Student: The target is coenzyme PQQ synthesis protein D (PqqD) from Lachnospiraceae: MLVKRIRLKPGYVLLEMGGEFNIFSEADKMNGSLVCMPSINELGIALWALMEKGVDCEGLIRYTMERNGIDEEEAELDVGEFLAKLIHAGIVDCDK

The starting antibody Fv, with heavy (HC) and light (LC) chains each numbered sequentially, is: VH: QVQLQESGPGLVAPSQSLSITCTVSGFSLTIRGVNWVRQPPGKGLEWLGMITSSGRTYYNSALKSRLSISKDNSKSQVFLKMNSLHTDDTARYYCARLNLLQLHYWGQGTTLTVSS VL: DIVLTQSPASLSASVGETVTITCRASGNLDGILAWYQQKQGKSPQLLVYYANRLADGVPSRFSGSGSGTQYSLKINSLQPEDFGSYYCQHSEGYISTFGGGTKLEIK

Structure prediction before any mutation:
Amino acid sequence: MLVKRIRLKPGYVLLEMGGEFNIFSEADKMNGSLVCMPSINELGIALWALMEKGVDCEGLIRYTMERNGIDEEEAELDVGEFLAKLIHAGIVDCDK
Amino acid sequence: QVQLQESGPGLVAPSQSLSITCTVSGFSLTIRGVNWVRQPPGKGLEWLGMITSSGRTYYNSALKSRLSISKDNSKSQVFLKMNSLHTDDTARYYCARLNLLQLHYWGQGTTLTVSS
Amino acid sequence: DIVLTQSPASLSASVGETVTITCRASGNLDGILAWYQQKQGKSPQLLVYYANRLADGVPSRFSGSGSGTQYSLKINSLQPEDFGSYYCQHSEGYISTFGGGTKLEIK
Repeated sequence: MLVKRIRLKPGYVLLEMGGEFNIFSEADKMNGSLVCMPSINELGIALWALMEKGVDCEGLIRYTMERNGIDEEEAELDVGEFLAKLIHAGIVDCDK
Repeated sequence: QVQLQESGPGLVAPSQSLSITCTVSGFSLTIRGVNWVRQPPGKGLEWLGMITSSGRTYYNSALKSRLSISKDNSKSQVFLKMNSLHTDDTARYYCARLNLLQLHYWGQGTTLTVSS
Repeated sequence: DIVLTQSPASLSASVGETVTITCRASGNLDGILAWYQQKQGKSPQLLVYYANRLADGVPSRFSGSGSGTQYSLKINSLQPEDFGSYYCQHSEGYISTFGGGTKLEIK
């Protein structure tokens, strides 16, 4: 199912700690614990930055194709995996 | 309208090779690839592999040594080949197309029986 | 290699009952789980994707839930057309895996 629009919700940040990048929820500050967030790899770090700039799903796919030297179908699968994790975790909204 | 249709030999002897054809319509194999899934009688679904639009292939690791997927874009056909057939390879064989991470479009399947 | 274990393997229920079937994974799926329905003699059809989103045209009596390694499909108020087999599926790194299936039979 193609996502028409994606929007990164406020209150989530990508931070480097100990040489690894992790997503943190600012909403869980009072809890004092690290938020259990989906795993994120080097591609995910780049896609996150593009989403912060408002790049849509087609743009993420084109970027992934060029970056990794893969075909459109493979890029759709990679971007789809990244987005699915974030949607499930409630970090990304799907607009109509 | 996206459609996939499998065709194959129906009956094959053990130790022989299988070739099943998936003919597609409503989309181009230069844009979308095809997955293969089988189902032994009364049993569950088993993913076999896929071929992407550019021709890259990925296989179920347990079957990789016996499987080969190829295609002919101009004929809108994808081919599943399996060597060294065993009676356990008796199954209904489906081709299917992904939409993102999900198998949205399925053929009707074709039955392969491996028997003497 | 992710292994998906479905339970129960088979289930008998009456029209109008509510049933739940489960899919347990050998590793974290991060919500990348789909459910398929296969009616007798037919090809599988997608019901649920991303763990809890209904595919187009699927009745609202179906719902998916879960996270991490534990996922469920719930069918409220069973209808005659709901009997058949159900499969969970995960894909990662261009590789797909199906659960072993759950056969839902009329009591």

All structures and binding outcomes here are computed predictions, not measurements.

What happens with LC D30→L and LC E92→K?

Tutor: This mutant ranks worse than the start. In CDR-L1, LC D30 forms a salt bridge with target K85 and rests against target P38; leucine keeps only an uncharged contact with K85. LC 92 grazes target E81 either way, so the lost bridge is the likelier cost.

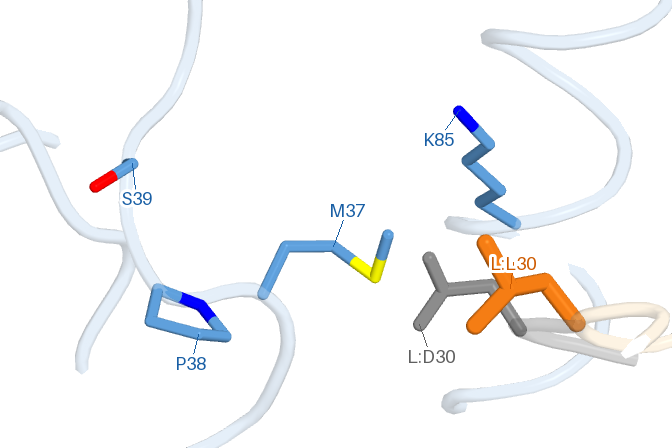
LC D30→L near target P38 and K85, with the old side chain gray, the new one orange and target residues blue. Each close-up shows one of several predicted models, with close polar atoms joined by dashes; only those that persist from model to model count as bonds in the text.

Student: And HC R32→Y with HC R56→Y?

Tutor: It scores far below the start. These CDR-H1 and CDR-H2 arginines pair with target E76 and E74, respectively. Removing both charges may loosen the hold on that acidic helix, but no reliable pose emerges to show it.

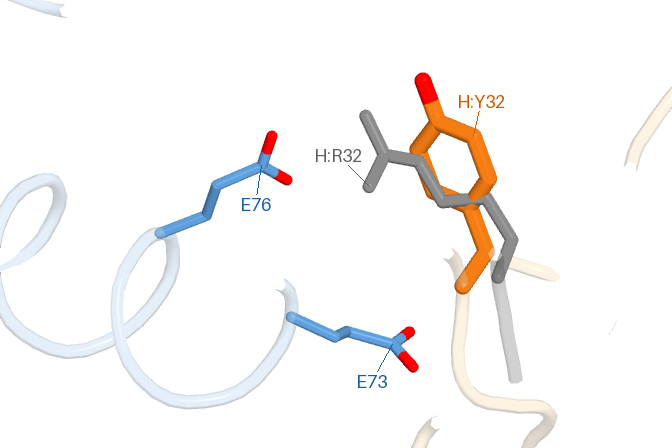
HC R32→Y, overlaid on the earlier pose, beside target E73 and E76.

Student: What about HC N99→E and LC A55→E?

Tutor: The modelled interface improves, making this the running best. Neither original residue touches the target steadily. Afterwards, HC E99 in CDR-H3 only brushes target L2, and LC E55 in CDR-L2 still has no steady partner, so the contacts leave the gain unexplained.

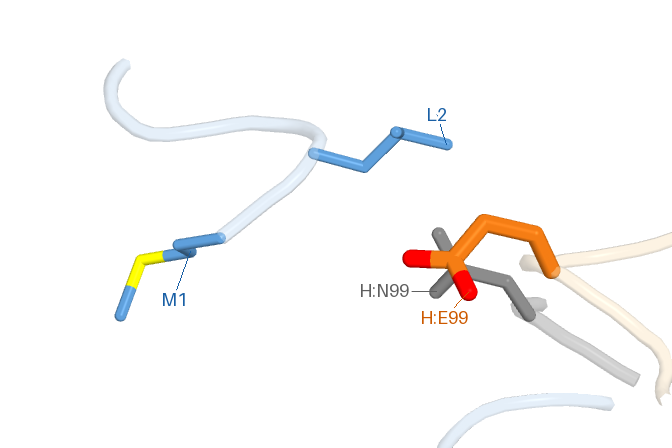
HC N99→E beside target M1 and L2.

Student: How do HC R32→Y, HC H104→Y and LC G93→R fare?

Tutor: They rank better, and all join the running best. The pose shifts. HC Y32 gives up arginine's salt bridge but lies along target E72, E73 and E76, hydrogen-bonding to E72. In CDR-H3, HC Y104 meets target L2 and hydrogen-bonds to target K96, where histidine had no steady contact.

In CDR-L3, LC R93 replaces a backbone hydrogen bond to target E81 with salt bridges to target D78 and E81, and leans on target L77. Arginine's long, positive side chain plausibly suits this acidic stretch, though no change can be credited alone.

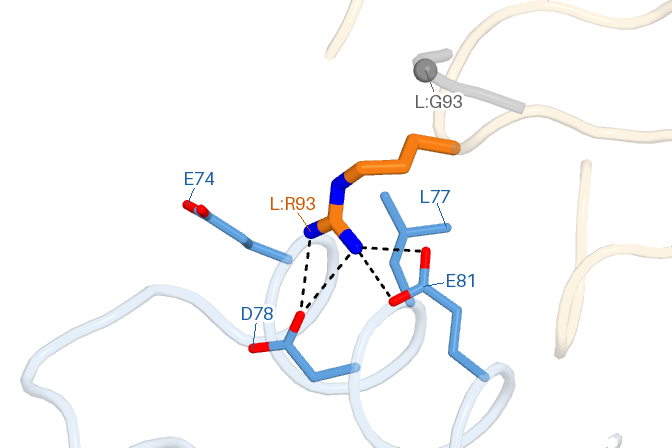
LC G93→R near target L77, D78 and E81, with the old binder overlaid on the new pose.

Student: What comes of HC S53→I and HC E99→D?

Tutor: The modelled interface deteriorates. In CDR-H2, isoleucine cannot make serine's side-chain hydrogen bonds to target D71 and E73. The shorter HC D99 bonds to the backbone of target M1 instead of L2, and the pose moves, separating HC Y32 from target E72.

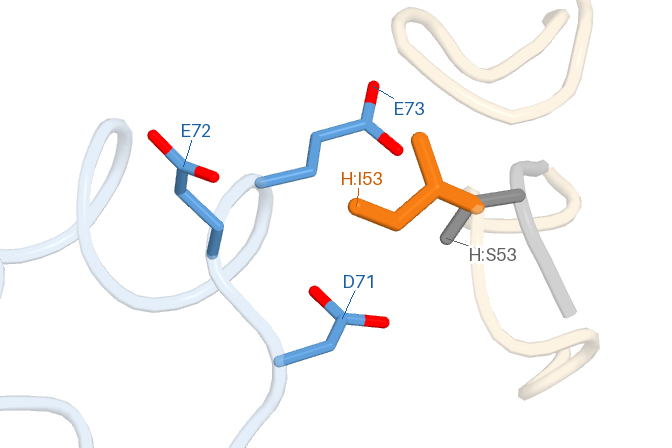
HC S53→I beside target D71, E72 and E73.

Student: And HC L100→N with LC Y49→F?

Tutor: That ranks far worse. In the running best, HC L100 of CDR-H3 nestles among target L2, V3, C57 and E76, while framework LC Y49 touches target L2, V3 and C94. Polar asparagine probably suits this largely greasy patch poorly, but the mutant has no dependable pose to inspect.

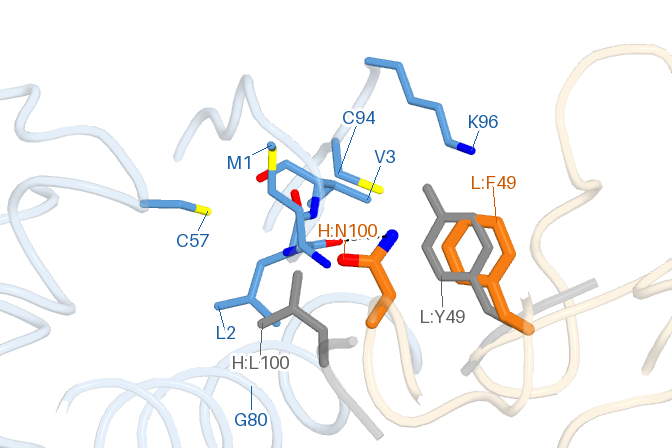
HC L100→N and LC Y49→F near target L2, V3, C57 and C94.

Student: What about HC Y104→N and LC D56→E?

Tutor: They score far below the running best. Asparagine, perhaps too short, loses tyrosine's contacts with target L2 and K96. In CDR-L2, LC E56 only skims target K96, against which aspartate rested.

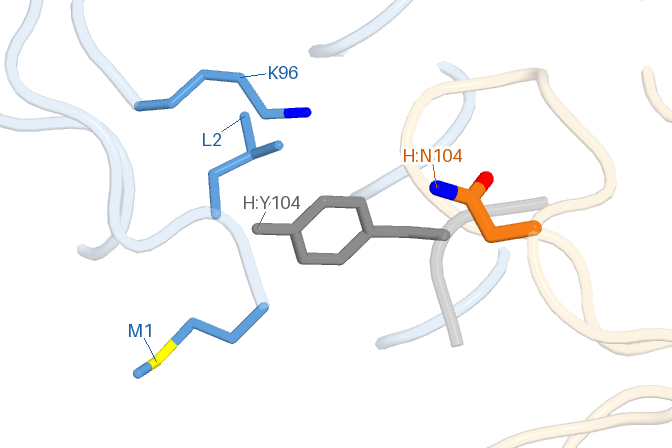
HC Y104→N near target M1, L2 and K96.

Student: How about HC Y32→K, LC R53→V and LC R93→G?

Tutor: This mutant ranks worse. In a shifted pose, HC K32 pairs with target E76 but leaves target E72 and E73. Valine in CDR-L2 loses arginine's contacts with target I87, D93 and C94, and glycine forfeits the salt bridges to target D78 and E81. The new charge pair apparently cannot compensate.

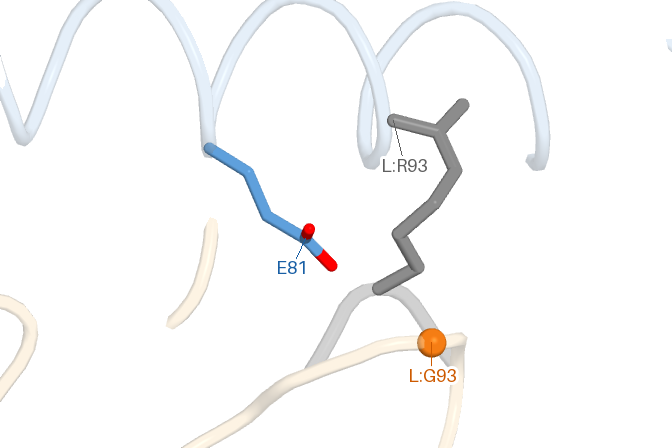
LC R93→G beside target E81, with the old binder overlaid on the new pose.

Student: And HC Y32→N with HC Y104→I?

Tutor: The modelled interface deteriorates. The binder shifts, HC N32 retains only a glancing contact with target E73, and HC I104 loses target L2 and K96. Neither polarity at the first site nor greasiness at the second seems to replace tyrosine.

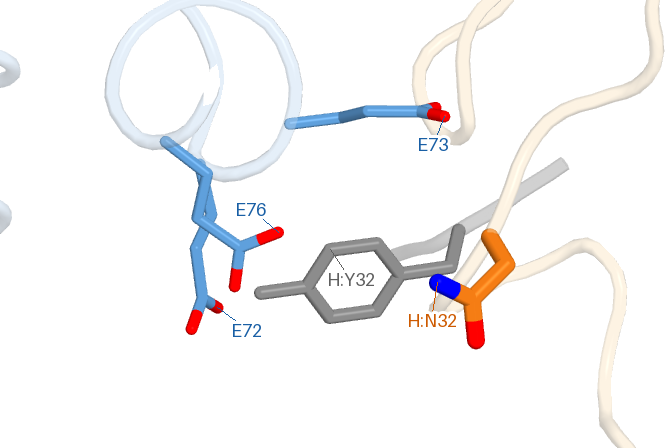
HC Y32→N near target E72, E73 and E76.

Student: What do HC L100→F and LC Y94→H do?

Tutor: They rank about level, so the running best stays. Phenylalanine keeps leucine's partners and also reaches target M1, I61 and G80. In CDR-L3, histidine stays on target L77, trading contact with target E73 for a hydrogen bond to E74. Wider contact need not help, or the changes may cancel.

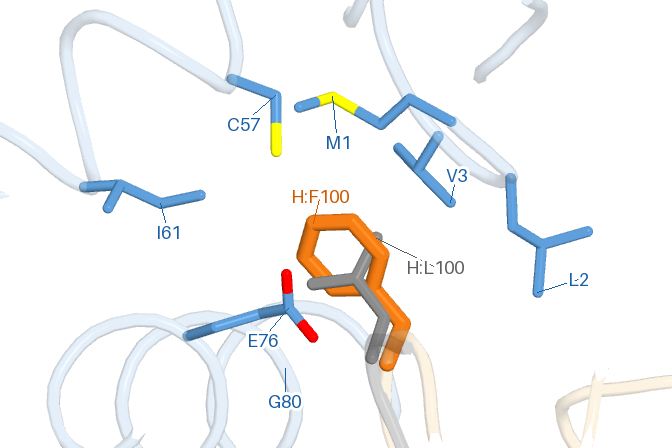
HC L100→F among target M1, L2, V3, C57, I61, E76 and G80.

Student: What about HC Y32→L, HC Y104→L and LC N52→K?

Tutor: Together they score below the running best. The leucines lack tyrosine's hydrogen-bonding hydroxyl: HC L32 touches only target E73, and HC L104 has no steady partner. As the pose shifts, LC K52 in CDR-L2 hardly reaches target H88, whose backbone asparagine had bonded.

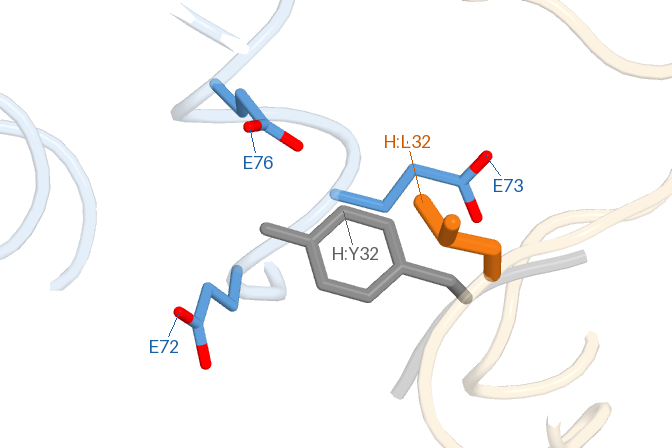
HC Y32→L near target E72, E73 and E76.

Student: And HC Q102→V with LC N52→K?

Tutor: This one ranks better and becomes the running best. HC V102 in CDR-H3 sits against target L2 as glutamine did, and here LC K52 preserves asparagine's contacts with target H88. The benefit may be indirect, since HC L100 now reaches target V79 and G80, and HC Y104 reaches target M1.

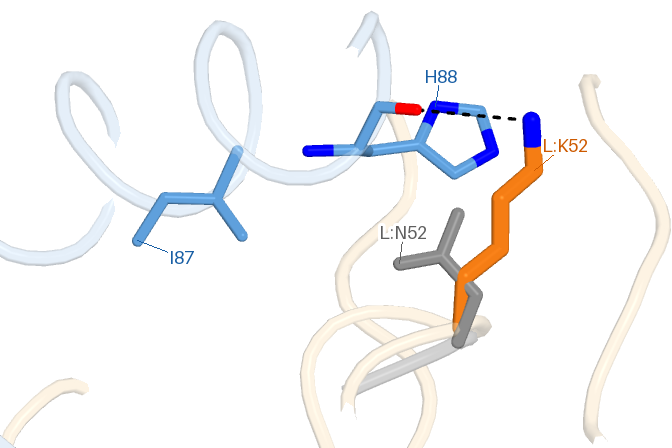
LC N52→K beside target I87 and H88.

Student: How do HC V102→L and LC G31→Q fare?

Tutor: The modelled interface deteriorates sharply. Glutamine in CDR-L1 meets target H88 more fully than glycine did, but leucine nearly loses target L2. HC L100 also leaves target V79, and HC Y104 drops its bond to target K96. Added bulk at either site may unsettle CDR-H3.

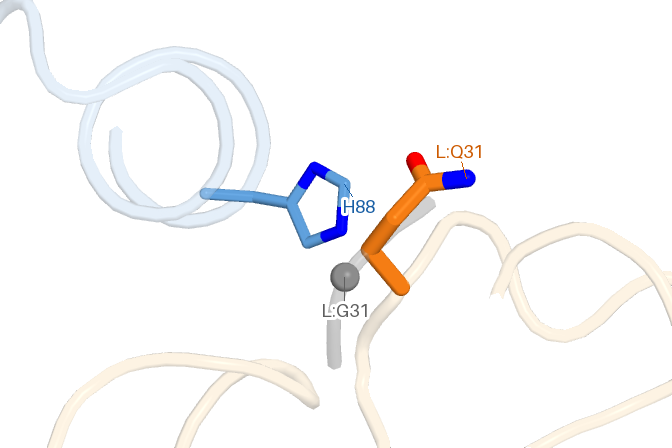
LC G31→Q beside target H88.

Student: What happens with HC Y104→D and LC D30→E?

Tutor: They rank far worse. The longer LC E30 forms a salt bridge with target K85, which aspartate now only grazes. However, HC D104 loses target M1, L2 and K96, and HC Y32 lets go of target E72 and E73. Those losses probably dominate.

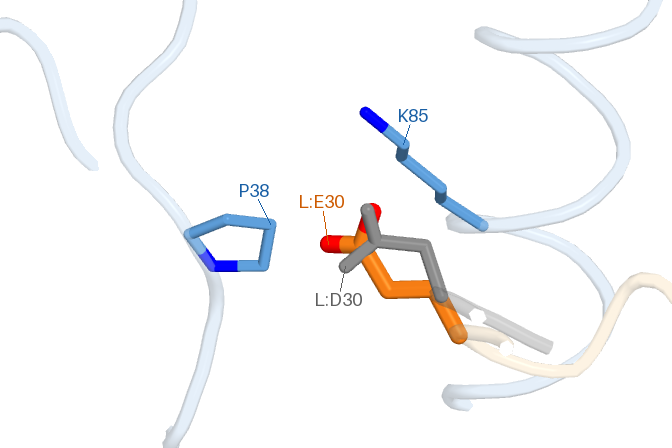
LC D30→E near target P38 and K85.

Student: And HC Y32→L with LC Y50→N?

Tutor: It scores far below the running best. Leucine loses the hydrogen bonds to target E72 and E76, and the pose moves. In CDR-L2, LC Y50 covers target L83, A84 and I87; asparagine reaches only A84, and bonding to its backbone seems poor compensation for that hydrophobic cover.

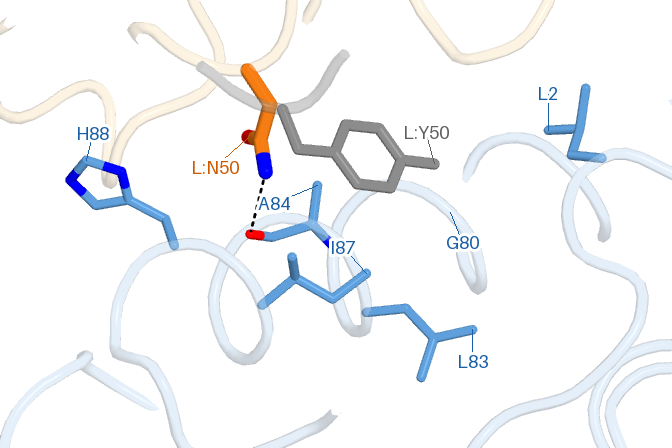
LC Y50→N near target L83, A84 and I87.

Student: What about HC E99→N, HC Y104→H and LC R53→I?

Tutor: The mutant ranks worse. HC N99 turns a close approach of like charges into a hydrogen bond with target E76, but leaves target M1 and L2. HC H104 keeps only target L2, and LC I53 touches target I87 and C94 without arginine's salt bridge to target D93. These losses may outweigh the eased repulsion.

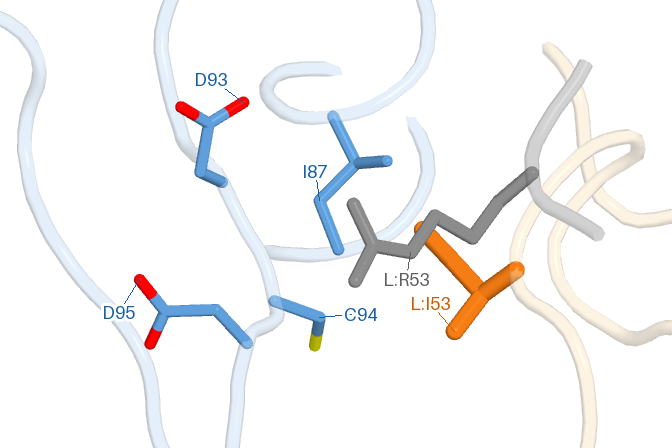
LC R53→I near target I87, D93 and C94.

Student: And HC S53→N with LC Y50→M?

Tutor: The modelled interface deteriorates. Asparagine still bonds to target D71 but lacks serine's side-chain bond to target E73. Methionine touches target A84 and I87 yet misses L83, perhaps for want of a broad ring.

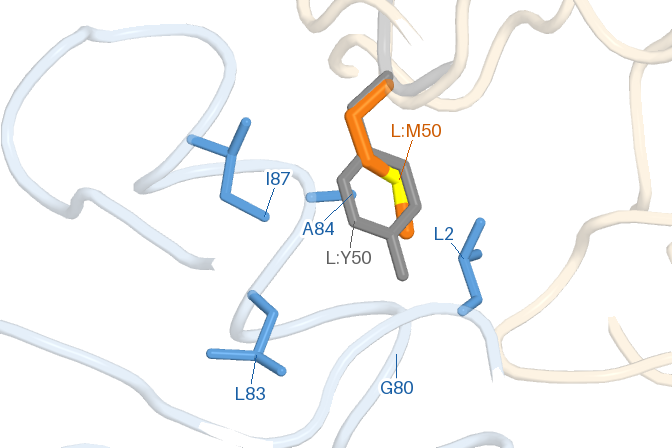
LC Y50→M near target L83, A84 and I87.

Student: Which design is best overall?

Tutor: The one carrying HC R32→Y, HC N99→E, HC Q102→V, HC H104→Y, LC N52→K, LC A55→E and LC G93→R. It ranks far better than the start, with a confidently predicted interface: VH: QVQLQESGPGLVAPSQSLSITCTVSGFSLTIYGVNWVRQPPGKGLEWLGMITSSGRTYYNSALKSRLSISKDNSKSQVFLKMNSLHTDDTARYYCARLELLVLYYWGQGTTLTVSS VL: DIVLTQSPASLSASVGETVTITCRASGNLDGILAWYQQKQGKSPQLLVYYAKRLEDGVPSRFSGSGSGTQYSLKINSLQPEDFGSYYCQHSERYISTFGGGTKLEIK

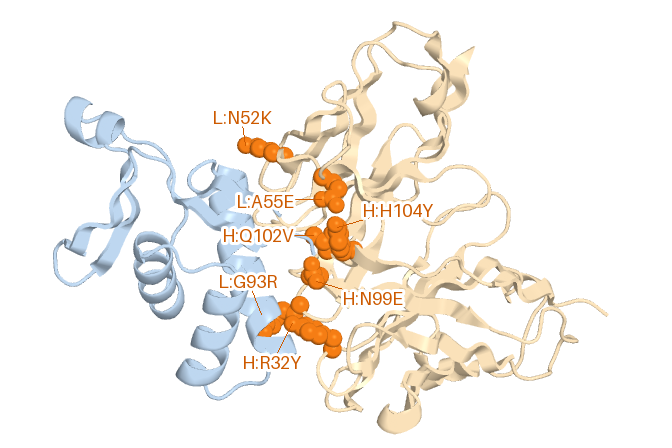
The final complex, with the target pale blue, the binder pale orange and changed side chains as orange spheres.

Student: What does this target want from a binder?

Tutor: Along the target's acidic stretch from D71 to E81, the predictions favor tyrosine at HC 32, a small hydrogen-bonding serine at HC 53 and arginine at LC 93. Around the target's N-terminus they favor hydrophobic residues: leucine or possibly phenylalanine at HC 100, valine at HC 102, and tyrosine at HC 104, which also bonds to target K96. In CDR-L2 they favor LC Y50 over target L83, A84 and I87, with complementary charges nearby: LC R53 at target D93 and LC E55 at target K96.

They disfavor smaller replacements for those tyrosines, a polar residue at HC 100, and removing arginines that pair with target acids. Every mutant combines changes, so these preferences are inferences, and context matters: HC R32→Y and LC N52→K each appear in both better and worse mutants.